Biochemist: The target is an aromatic ring hydroxylase from Pseudomonadota, possibly just one domain of it. Its sequence: MMTDLADLAREALKQVYDPEAGVNIVDMGLIYDIAEENGGVRVVMTLTSEGCPAASQILVAVEEAIANLPGSPTPDVRITFDPPWTPEMITADGRALLRW
The binder is a nanobody, numbered sequentially along the chain shown. Its starting sequence: QVQLQESGGGLVQAGGSLRLSCAASGRTFSIKRMGWFRQAPGKEREFVAAIYLSIGFLNYADSVKGRFTISRDNAKNTVYLQMNSLKPEDTAVYYCAAKVRIREDYDEDYWGQGTQVTVSS

Computed backbone of the complex, before any changes:
């Protein structure tokens, strides 16, 4: 079928912020993949560093954003550092939001 | 408190290069980003470049992209501004700035005293 649920998930994840940067996690380039699986949504994502103190906060917010989508899909959120995040992954919109 | 000290300013011919340094001291663990602004006589202070310390993101004003490079010393609270291909319009007092987290959800800007850069034709 279509990627409609994955597209909705990506849009919803723009409401989840990296508290250190003050920019949403999609525009920070933290989302590596979103896929509909087994009646749920799998999100493969990263953090700006392995020791990110906001990791638990971000993970909970991502799970809540997915669970609030139509059909209340089961979230499956996986954190990876392969590849590690780099600032080049920030989107053009994210770069515009990162001002002084 | 955070204190910022600039150095490296001076007089240089157009086309030349200068490297500015800014050393931060005090409560440096609270610094989120550091950067450079400049102010020419009769003009408002304008943004030049910044580095976001936790994520390593670098931002530049359009007028200096490709000519200026901001960097930091990995072991120190010191940032640098390498200024290449200098033009007379780059003449200004250059200020180091730091955005410092004072408390949750509240940041303040701290400023150095400035260093003069003069580019002669």
């Amino acid at each position: 079928m279509m990627t409609d649920l994955a597209d909705l998930a990506r849009e919803a994840l723009k409401q989840v912020y990296d508290p250190e940067a003050g920019v949403n996690i999609v525009d920070m380039g933290l989302i590596y993949d979103i896929a509909e699986e087994n009646g749920g949504v799998r999100v493969v994502m990263t953090l700006t560093s392995e020791g990110c103190p906001a990791a638990s906060q971000i993970l909970v917010a991502v799970e809540e954003a997915i669970a609030n989508l139509p059909g209340s899909p089961t979230p499956d959120v996986r954190i990876t550092f392969d590849p590690p995040w780099t600032p080049e992954m920030i989107t053009a919109d994210g770069r515009a939001l990162l001002r002084w | 408190q955070v204190q910022l000290q600039e150095s490296g300013g001076g007089l240089v011919q157009a086309g030349g290069s200068l490297r500015l340094s800014c050393a931060a001291s005090g409560r440096t663990f609270s610094i989120k980003r550091m950067g450079w602004f400049r102010q020419a006589p009769g003009k408002e202070r304008e943004f030049v470049a910044a580095i976001y310390l936790s994520i390593g993101f670098l931002n530049y004003a359009d007028s200096v992209k490709g000519r200026f490079t901001i960097s930091r010393d990995n072991a120190k609270n010191t940032v640098y501004l390498q200024m290449n291909s200098l033009k007379p319009e780059d003449t200004a007092v250059y200020y180091c700035a730091a955005k410092v987290r004072i408390r949750e959800d509240y940041d303040e800007d701290y400023w150095g005293q400035g260093t003069q850069v003069t580019v002669s034709s």
Which part of the target matters here?

Structural biologist: A patch built from helix residues Met28, Pro87, Arg95 and Leu98, and loop residues Pro19, Glu20, Ala21, Thr48, Trp85, Ile90, Arg99 and Trp100. It is largely greasy and rich in aromatic rings, with arginines at Arg95 and Arg99 and an acid at Glu20. Both the structures and the verdicts on binding here are computed from predicted complexes; none of it is measured.

Biochemist: The first candidate makes two replacements in the starting design: R33W in CDR1 and D109L in CDR3. The starting complex is not predicted confidently, so I can't assign contacts to Arg33 or Asp109. Classify the effect of R33W with D109L on predicted binding to the target: increased, decreased or unchanged?

Structural biologist: Decreased, by the prediction. The new complex isn't placed confidently either, so Trp33 and Leu109 have no dependable contacts, and nothing explains the drop. The starting design stays the working design.

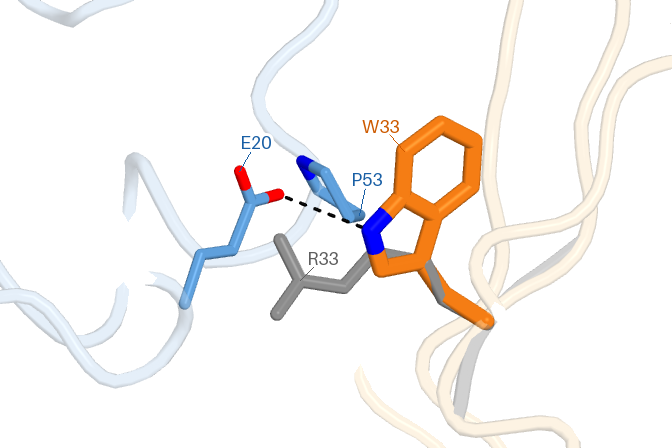
R33W, with the old binder laid onto the new pose and target residues Glu20 and Pro53 drawn; the old side chain is gray, the new one orange and the target blue. The close-ups each come from a single predicted structure, whose polar contacts are dashed; some don't hold up in repeat predictions, and the text doesn't count them.

Biochemist: Next, N59D in CDR2, again on the starting design. Asn59 has no reliable contacts to report. Does N59D make this a weaker binder of the target, as predicted?

Structural biologist: No, a much stronger one in the prediction. The model now settles on a defined interface, where the binder's Asp59 lightly grazes the target's Arg99. A negative charge near a positive one is a plausible reason, though the contact is slight for so large a gain. N59D is carried forward.

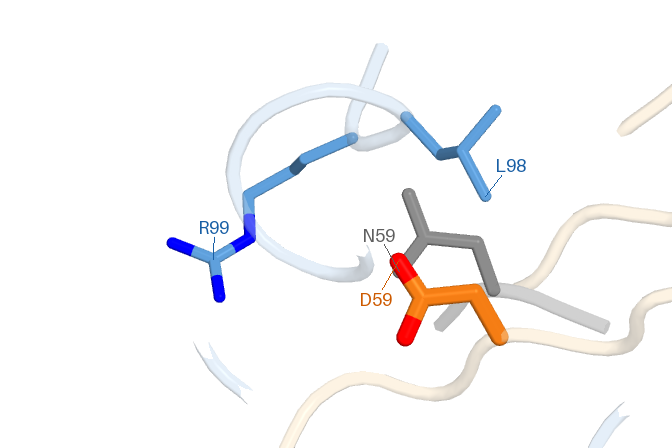
N59D, with target residues Leu98 and Arg99.

Biochemist: Two CDR2 replacements now go together: A50S and I55F. In the working design, Ala50 rests on the target's Trp100, and Ile55 sits against Thr48 and Trp85. Would you expect the pair to loosen this binder's hold on the target?

Structural biologist: No, the predicted hold tightens. Ser50 stays on Trp100, while Phe55 reaches Ala21, Met28, Trp85 and Leu98. The larger aromatic side chain probably covers more of the greasy surface, but the two changes were never separated. Both are kept.

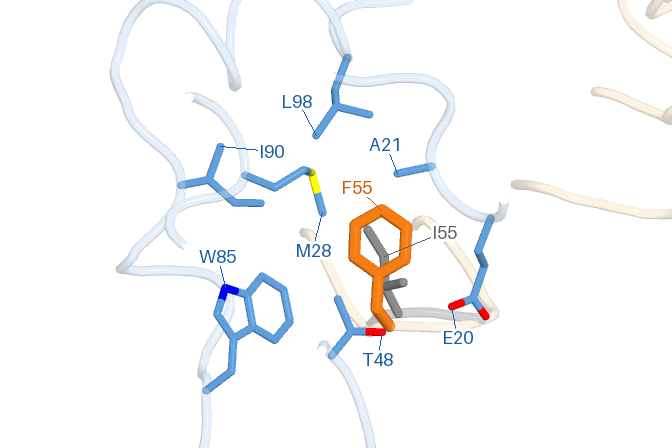
I55F, with target residues Glu20, Ala21, Met28, Thr48, Trp85, Ile90 and Leu98.

Biochemist: F57L, also in CDR2. Phe57 lies against the target's Ile90, Arg95 and Leu98. Classify its effect on predicted binding: increased, decreased or unchanged?

Structural biologist: Decreased, according to the model. Leu57 keeps Ile90 and Leu98 and picks up Pro87, but loses Arg95. Leucine is greasy too, so the likely cost is the size and flat ring of phenylalanine. The working design keeps Phe57.

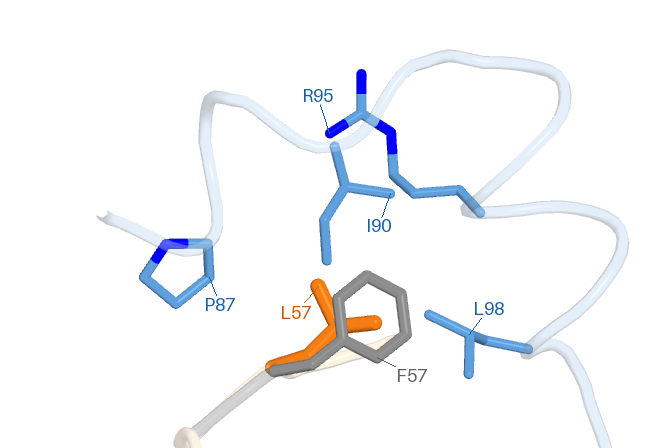
F57L, with target residues Pro87, Ile90, Arg95 and Leu98.

Biochemist: L53P, in the same loop. Leu53 makes no lasting contact with the target. Does L53P give a weaker predicted binder?

Structural biologist: No, predicted binding is about the same. Pro53 makes no lasting contact either, which fits a position facing away from the interface. The replacement isn't carried forward.

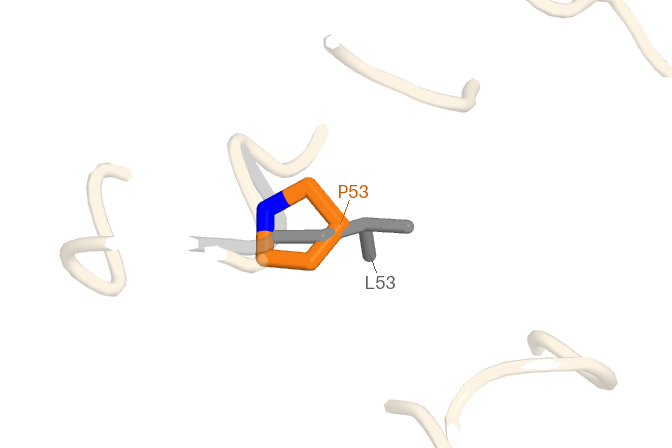
L53P, with no target residue close enough to be drawn.

Biochemist: Another CDR2 pair: S50R and D59E. Ser50 rests on the target's Trp100, and Asp59 just reaches Arg99. Would you expect these replacements to loosen the predicted hold?

Structural biologist: Yes, it loosens greatly in the prediction. The model no longer places the binder with confidence, so neither Arg50 nor Glu59 has contacts to interpret. Arginine is far bulkier than serine and may not fit against Trp100, but the pair can't be untangled. Ser50 and Asp59 stay.

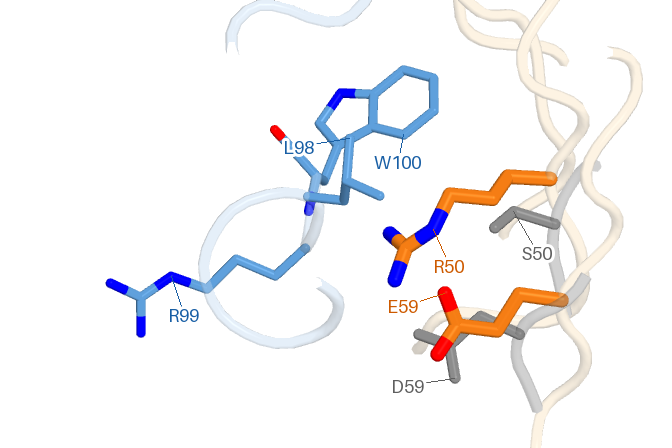
S50R and D59E, with target residues Leu98, Arg99 and Trp100.

Biochemist: On to CDR3, with E104P. Glu104 has no steady contact with the target. Classify the effect on predicted binding: increased, decreased or unchanged?

Structural biologist: Essentially unchanged, as predicted. Pro104 doesn't engage the target either, so there is little here for a replacement to alter. Glu104 remains in the working design.

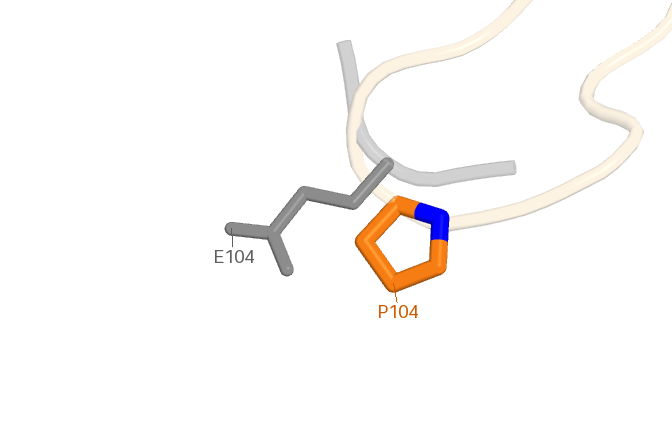
E104P, with no target residue close enough to be drawn.

Biochemist: G35Y, in CDR1. Gly35 comes only marginally near the target's Trp100. Does G35Y make this a weaker binder in the prediction?

Structural biologist: Yes, much weaker by the prediction, and the confident interface disappears. Glycine has no side chain, so a bulky tyrosine may simply lack room beside Trp100. Gly35 stays.

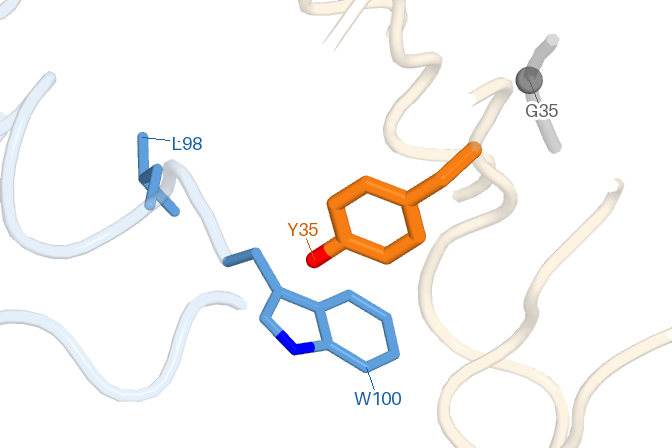
G35Y, with target residues Leu98 and Trp100.

Biochemist: Now L58T in CDR2 together with D109L in CDR3. Leu58 makes no steady contact; Asp109 hydrogen-bonds to the target's Trp100 and also lies against it. Would you expect the pair to loosen the predicted hold?

Structural biologist: No, it tightens in the prediction. Thr58 still makes no steady contact. Leu109 gives up the hydrogen bond but stays against Trp100, where a greasy side chain may suit the ring better than a charged one. Neither replacement was tested alone, and D109L also appeared in the first, losing pair, before there was a confident interface. Both join the working design.

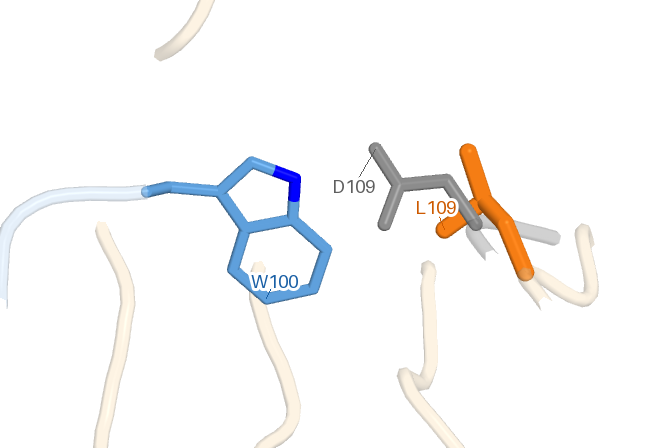
D109L, with target residue Trp100.

Biochemist: R33E in CDR1 comes with G56R in CDR2. Arg33 hydrogen-bonds to the backbone of the target's Leu98 and rests on Trp100; Gly56 only skims Pro87. Classify the pair's effect on predicted binding: increased, decreased or unchanged?

Structural biologist: Decreased, and by a lot, in the model. Glu33 stays on Trp100 without the hydrogen bond, while Arg56 now lies on Pro87. Asp59 gains contact with Arg99, and Phe55 loses Thr48. These mixed shifts don't clearly explain so large a fall, and the two replacements can't be judged separately. Arg33 and Gly56 stay.

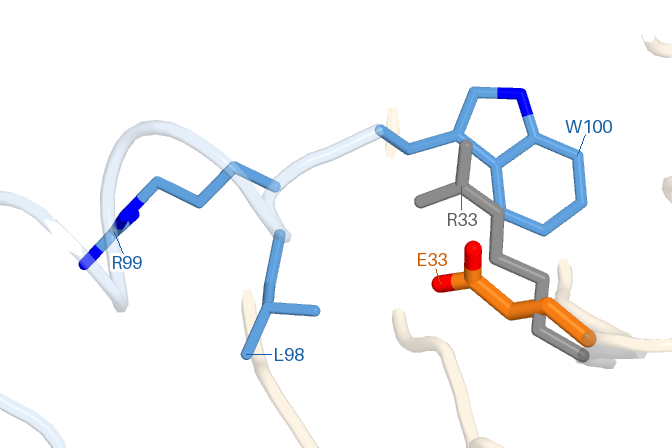
R33E, with target residues Leu98, Arg99 and Trp100.

Biochemist: The same CDR1 position, alone this time: R33M. Arg33 still has its hydrogen bond to the Leu98 backbone and its contact with Trp100. Does R33M make a weaker predicted binder?

Structural biologist: No, a stronger one, as predicted. Met33 loses the hydrogen bond but remains against Trp100. An uncharged, greasy side chain plausibly suits that aromatic surface better, and here the gain belongs to a single replacement. R33M is carried forward.

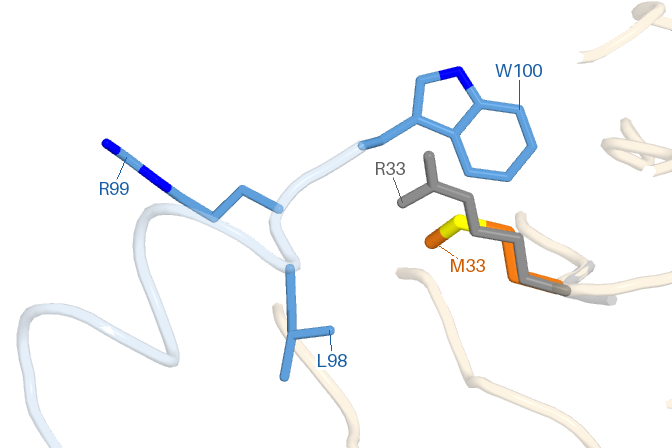
R33M, with target residues Leu98, Arg99 and Trp100.

Biochemist: Two CDR2 replacements: Y52R and F57L. Tyr52 hydrogen-bonds to the backbone of the target's Leu98 and lies against that residue; Phe57 covers Ile90, Arg95 and Leu98. Would you expect the pair to loosen the predicted hold?

Structural biologist: Yes, it loosens greatly in the prediction. Arg52 keeps both of Tyr52's interactions. Leu57 again swaps Arg95 for Pro87, and Asp59 forms a salt bridge with Arg99, but Phe47 loses Trp100 and Phe55 loses Thr48. F57L alone was already predicted to hurt, so it probably contributes; the share due to Y52R is unclear. Neither is kept.

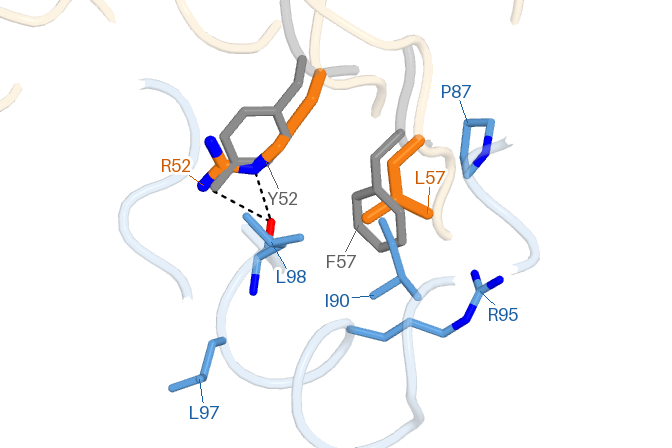
F57L and Y52R, with target residues Pro87, Ile90, Arg95, Leu97 and Leu98.

Biochemist: F57I, on its own. Phe57 still sits on the target's Ile90, Arg95 and Leu98. Classify its effect on predicted binding: increased, decreased or unchanged?

Structural biologist: Strongly decreased, by the prediction. Ile57 touches Pro87 and Ile90 but loses Arg95 and Leu98. Phe55 also leaves Leu98, Tyr52 moves its hydrogen bond from the Leu98 backbone to that of Ala21, and Met33 gains Arg99. As with leucine, a smaller side chain without a ring seems a poor substitute. Phe57 stays.

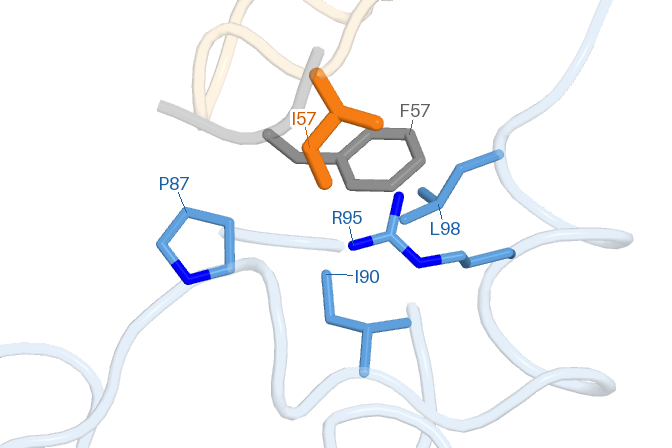
F57I, with target residues Pro87, Ile90, Arg95 and Leu98.

Biochemist: Y52R returns, now with A97T in CDR3. Tyr52 has its hydrogen bond to the Leu98 backbone and its contact with Leu98; Ala97 rests on the target's Trp100. Does this pair make a weaker predicted binder?

Structural biologist: Yes, weaker in the model. Yet Arg52 and Thr97 preserve the contacts of the residues they replace, and Asp59 even gains contact with Arg99. The contacts don't account for the loss, nor do they say which replacement is responsible. Tyr52 and Ala97 stay.

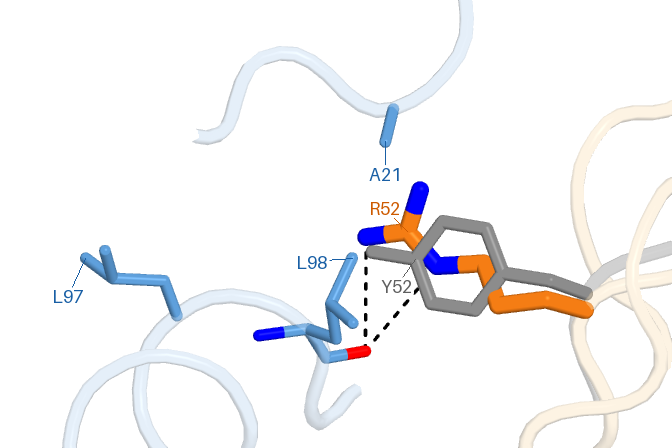
Y52R, with target residues Ala21, Leu97 and Leu98.

Biochemist: D59M in CDR2, with A98V in CDR3. Asp59 has a glancing contact with the target's Arg99, and Ala98 a similar one with Trp100. Would you expect the pair to loosen the predicted hold?

Structural biologist: Yes, it loosens, as predicted. Met59 actually lies more fully on Arg99, while Val98 makes the same faint contact as before. Losing the negative charge opposite Arg99 could outweigh the added contact, though A98V may share the blame. The working design is unchanged.

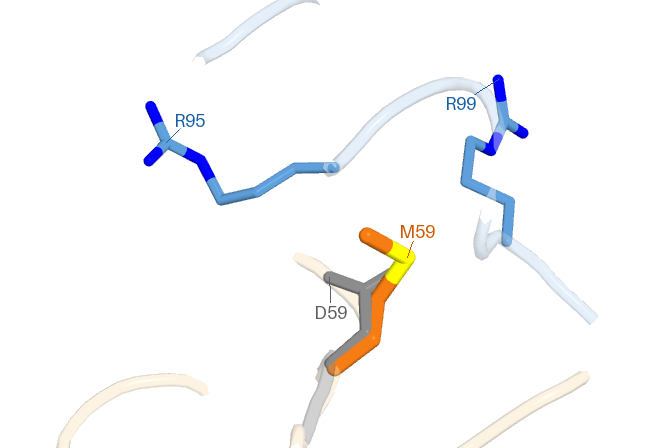
D59M, with target residues Arg95 and Arg99.

Biochemist: F57R, alone. Phe57 is on the target's Ile90, Arg95 and Leu98, as before. Classify its effect on predicted binding: increased, decreased or unchanged?

Structural biologist: Decreased, and heavily, in the prediction. The confident interface is lost, so Arg57 has no contacts to read. Putting a positive charge into a greasy area beside the target's own Arg95 is a likely problem. Phe57 stays.

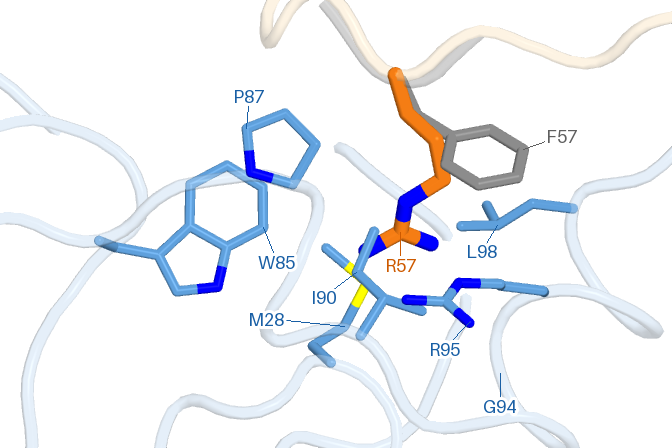
F57R, laid onto the earlier design's pose, with target residues Met28, Trp85, Pro87, Ile90, Gly94, Arg95 and Leu98.

Biochemist: Where does that leave the design?

Structural biologist: The best design overall carries R33M, A50S, I55F, L58T, N59D and D109L. It is predicted to bind far better than the start, through a confidently modelled interface. Its sequence: QVQLQESGGGLVQAGGSLRLSCAASGRTFSIKMMGWFRQAPGKEREFVASIYLSFGFTDYADSVKGRFTISRDNAKNTVYLQMNSLKPEDTAVYYCAAKVRIREDYDELYWGQGTQVTVSS

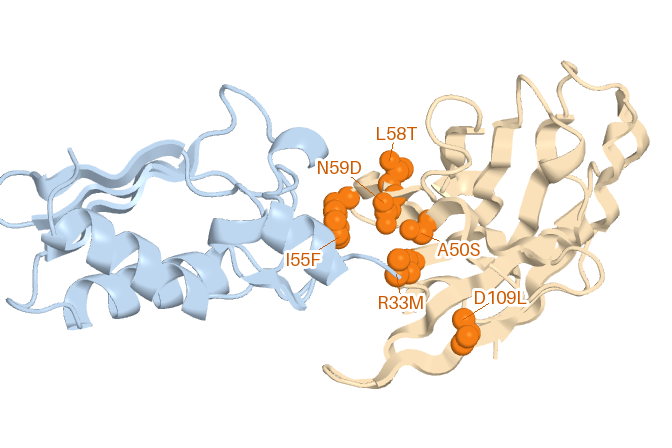
The whole final complex, with the target in pale blue, the binder in pale orange and the side chains that differ from the start as orange spheres.

Biochemist: So what does this target want from a binder?

Structural biologist: The predictions favor greasy, often aromatic side chains over a greasy patch. Position 57 is the clearest case: keep phenylalanine, since leucine, isoleucine and arginine each lost ground alone. Phenylalanine at 55 spans Ala21, Met28, Thr48, Trp85 and Leu98, although its gain came alongside A50S.

Around the target's Trp100, the predictions favor methionine at 33 and, less certainly, leucine at 109, which arrived with L58T. Phe37, Phe47, Ala97 and Lys99 also rest on that ring. Keep glycine at 35 and a small residue at 50, though the arginine tried at 50 came with D59E.

Tyrosine at 52 holds Leu98 and its backbone; arginine there lost both times, but always with a partner. At 59, aspartate near Arg99 is favored: it gained alone, while glutamate and methionine were tried only in losing pairs. Positions 53 and 104 touch nothing, and proline at either changed little.

What to avoid, then, is shrinking or charging position 57, crowding position 35, and counting contacts as if each were worth the same. R33M lost a hydrogen bond and was still predicted to improve binding.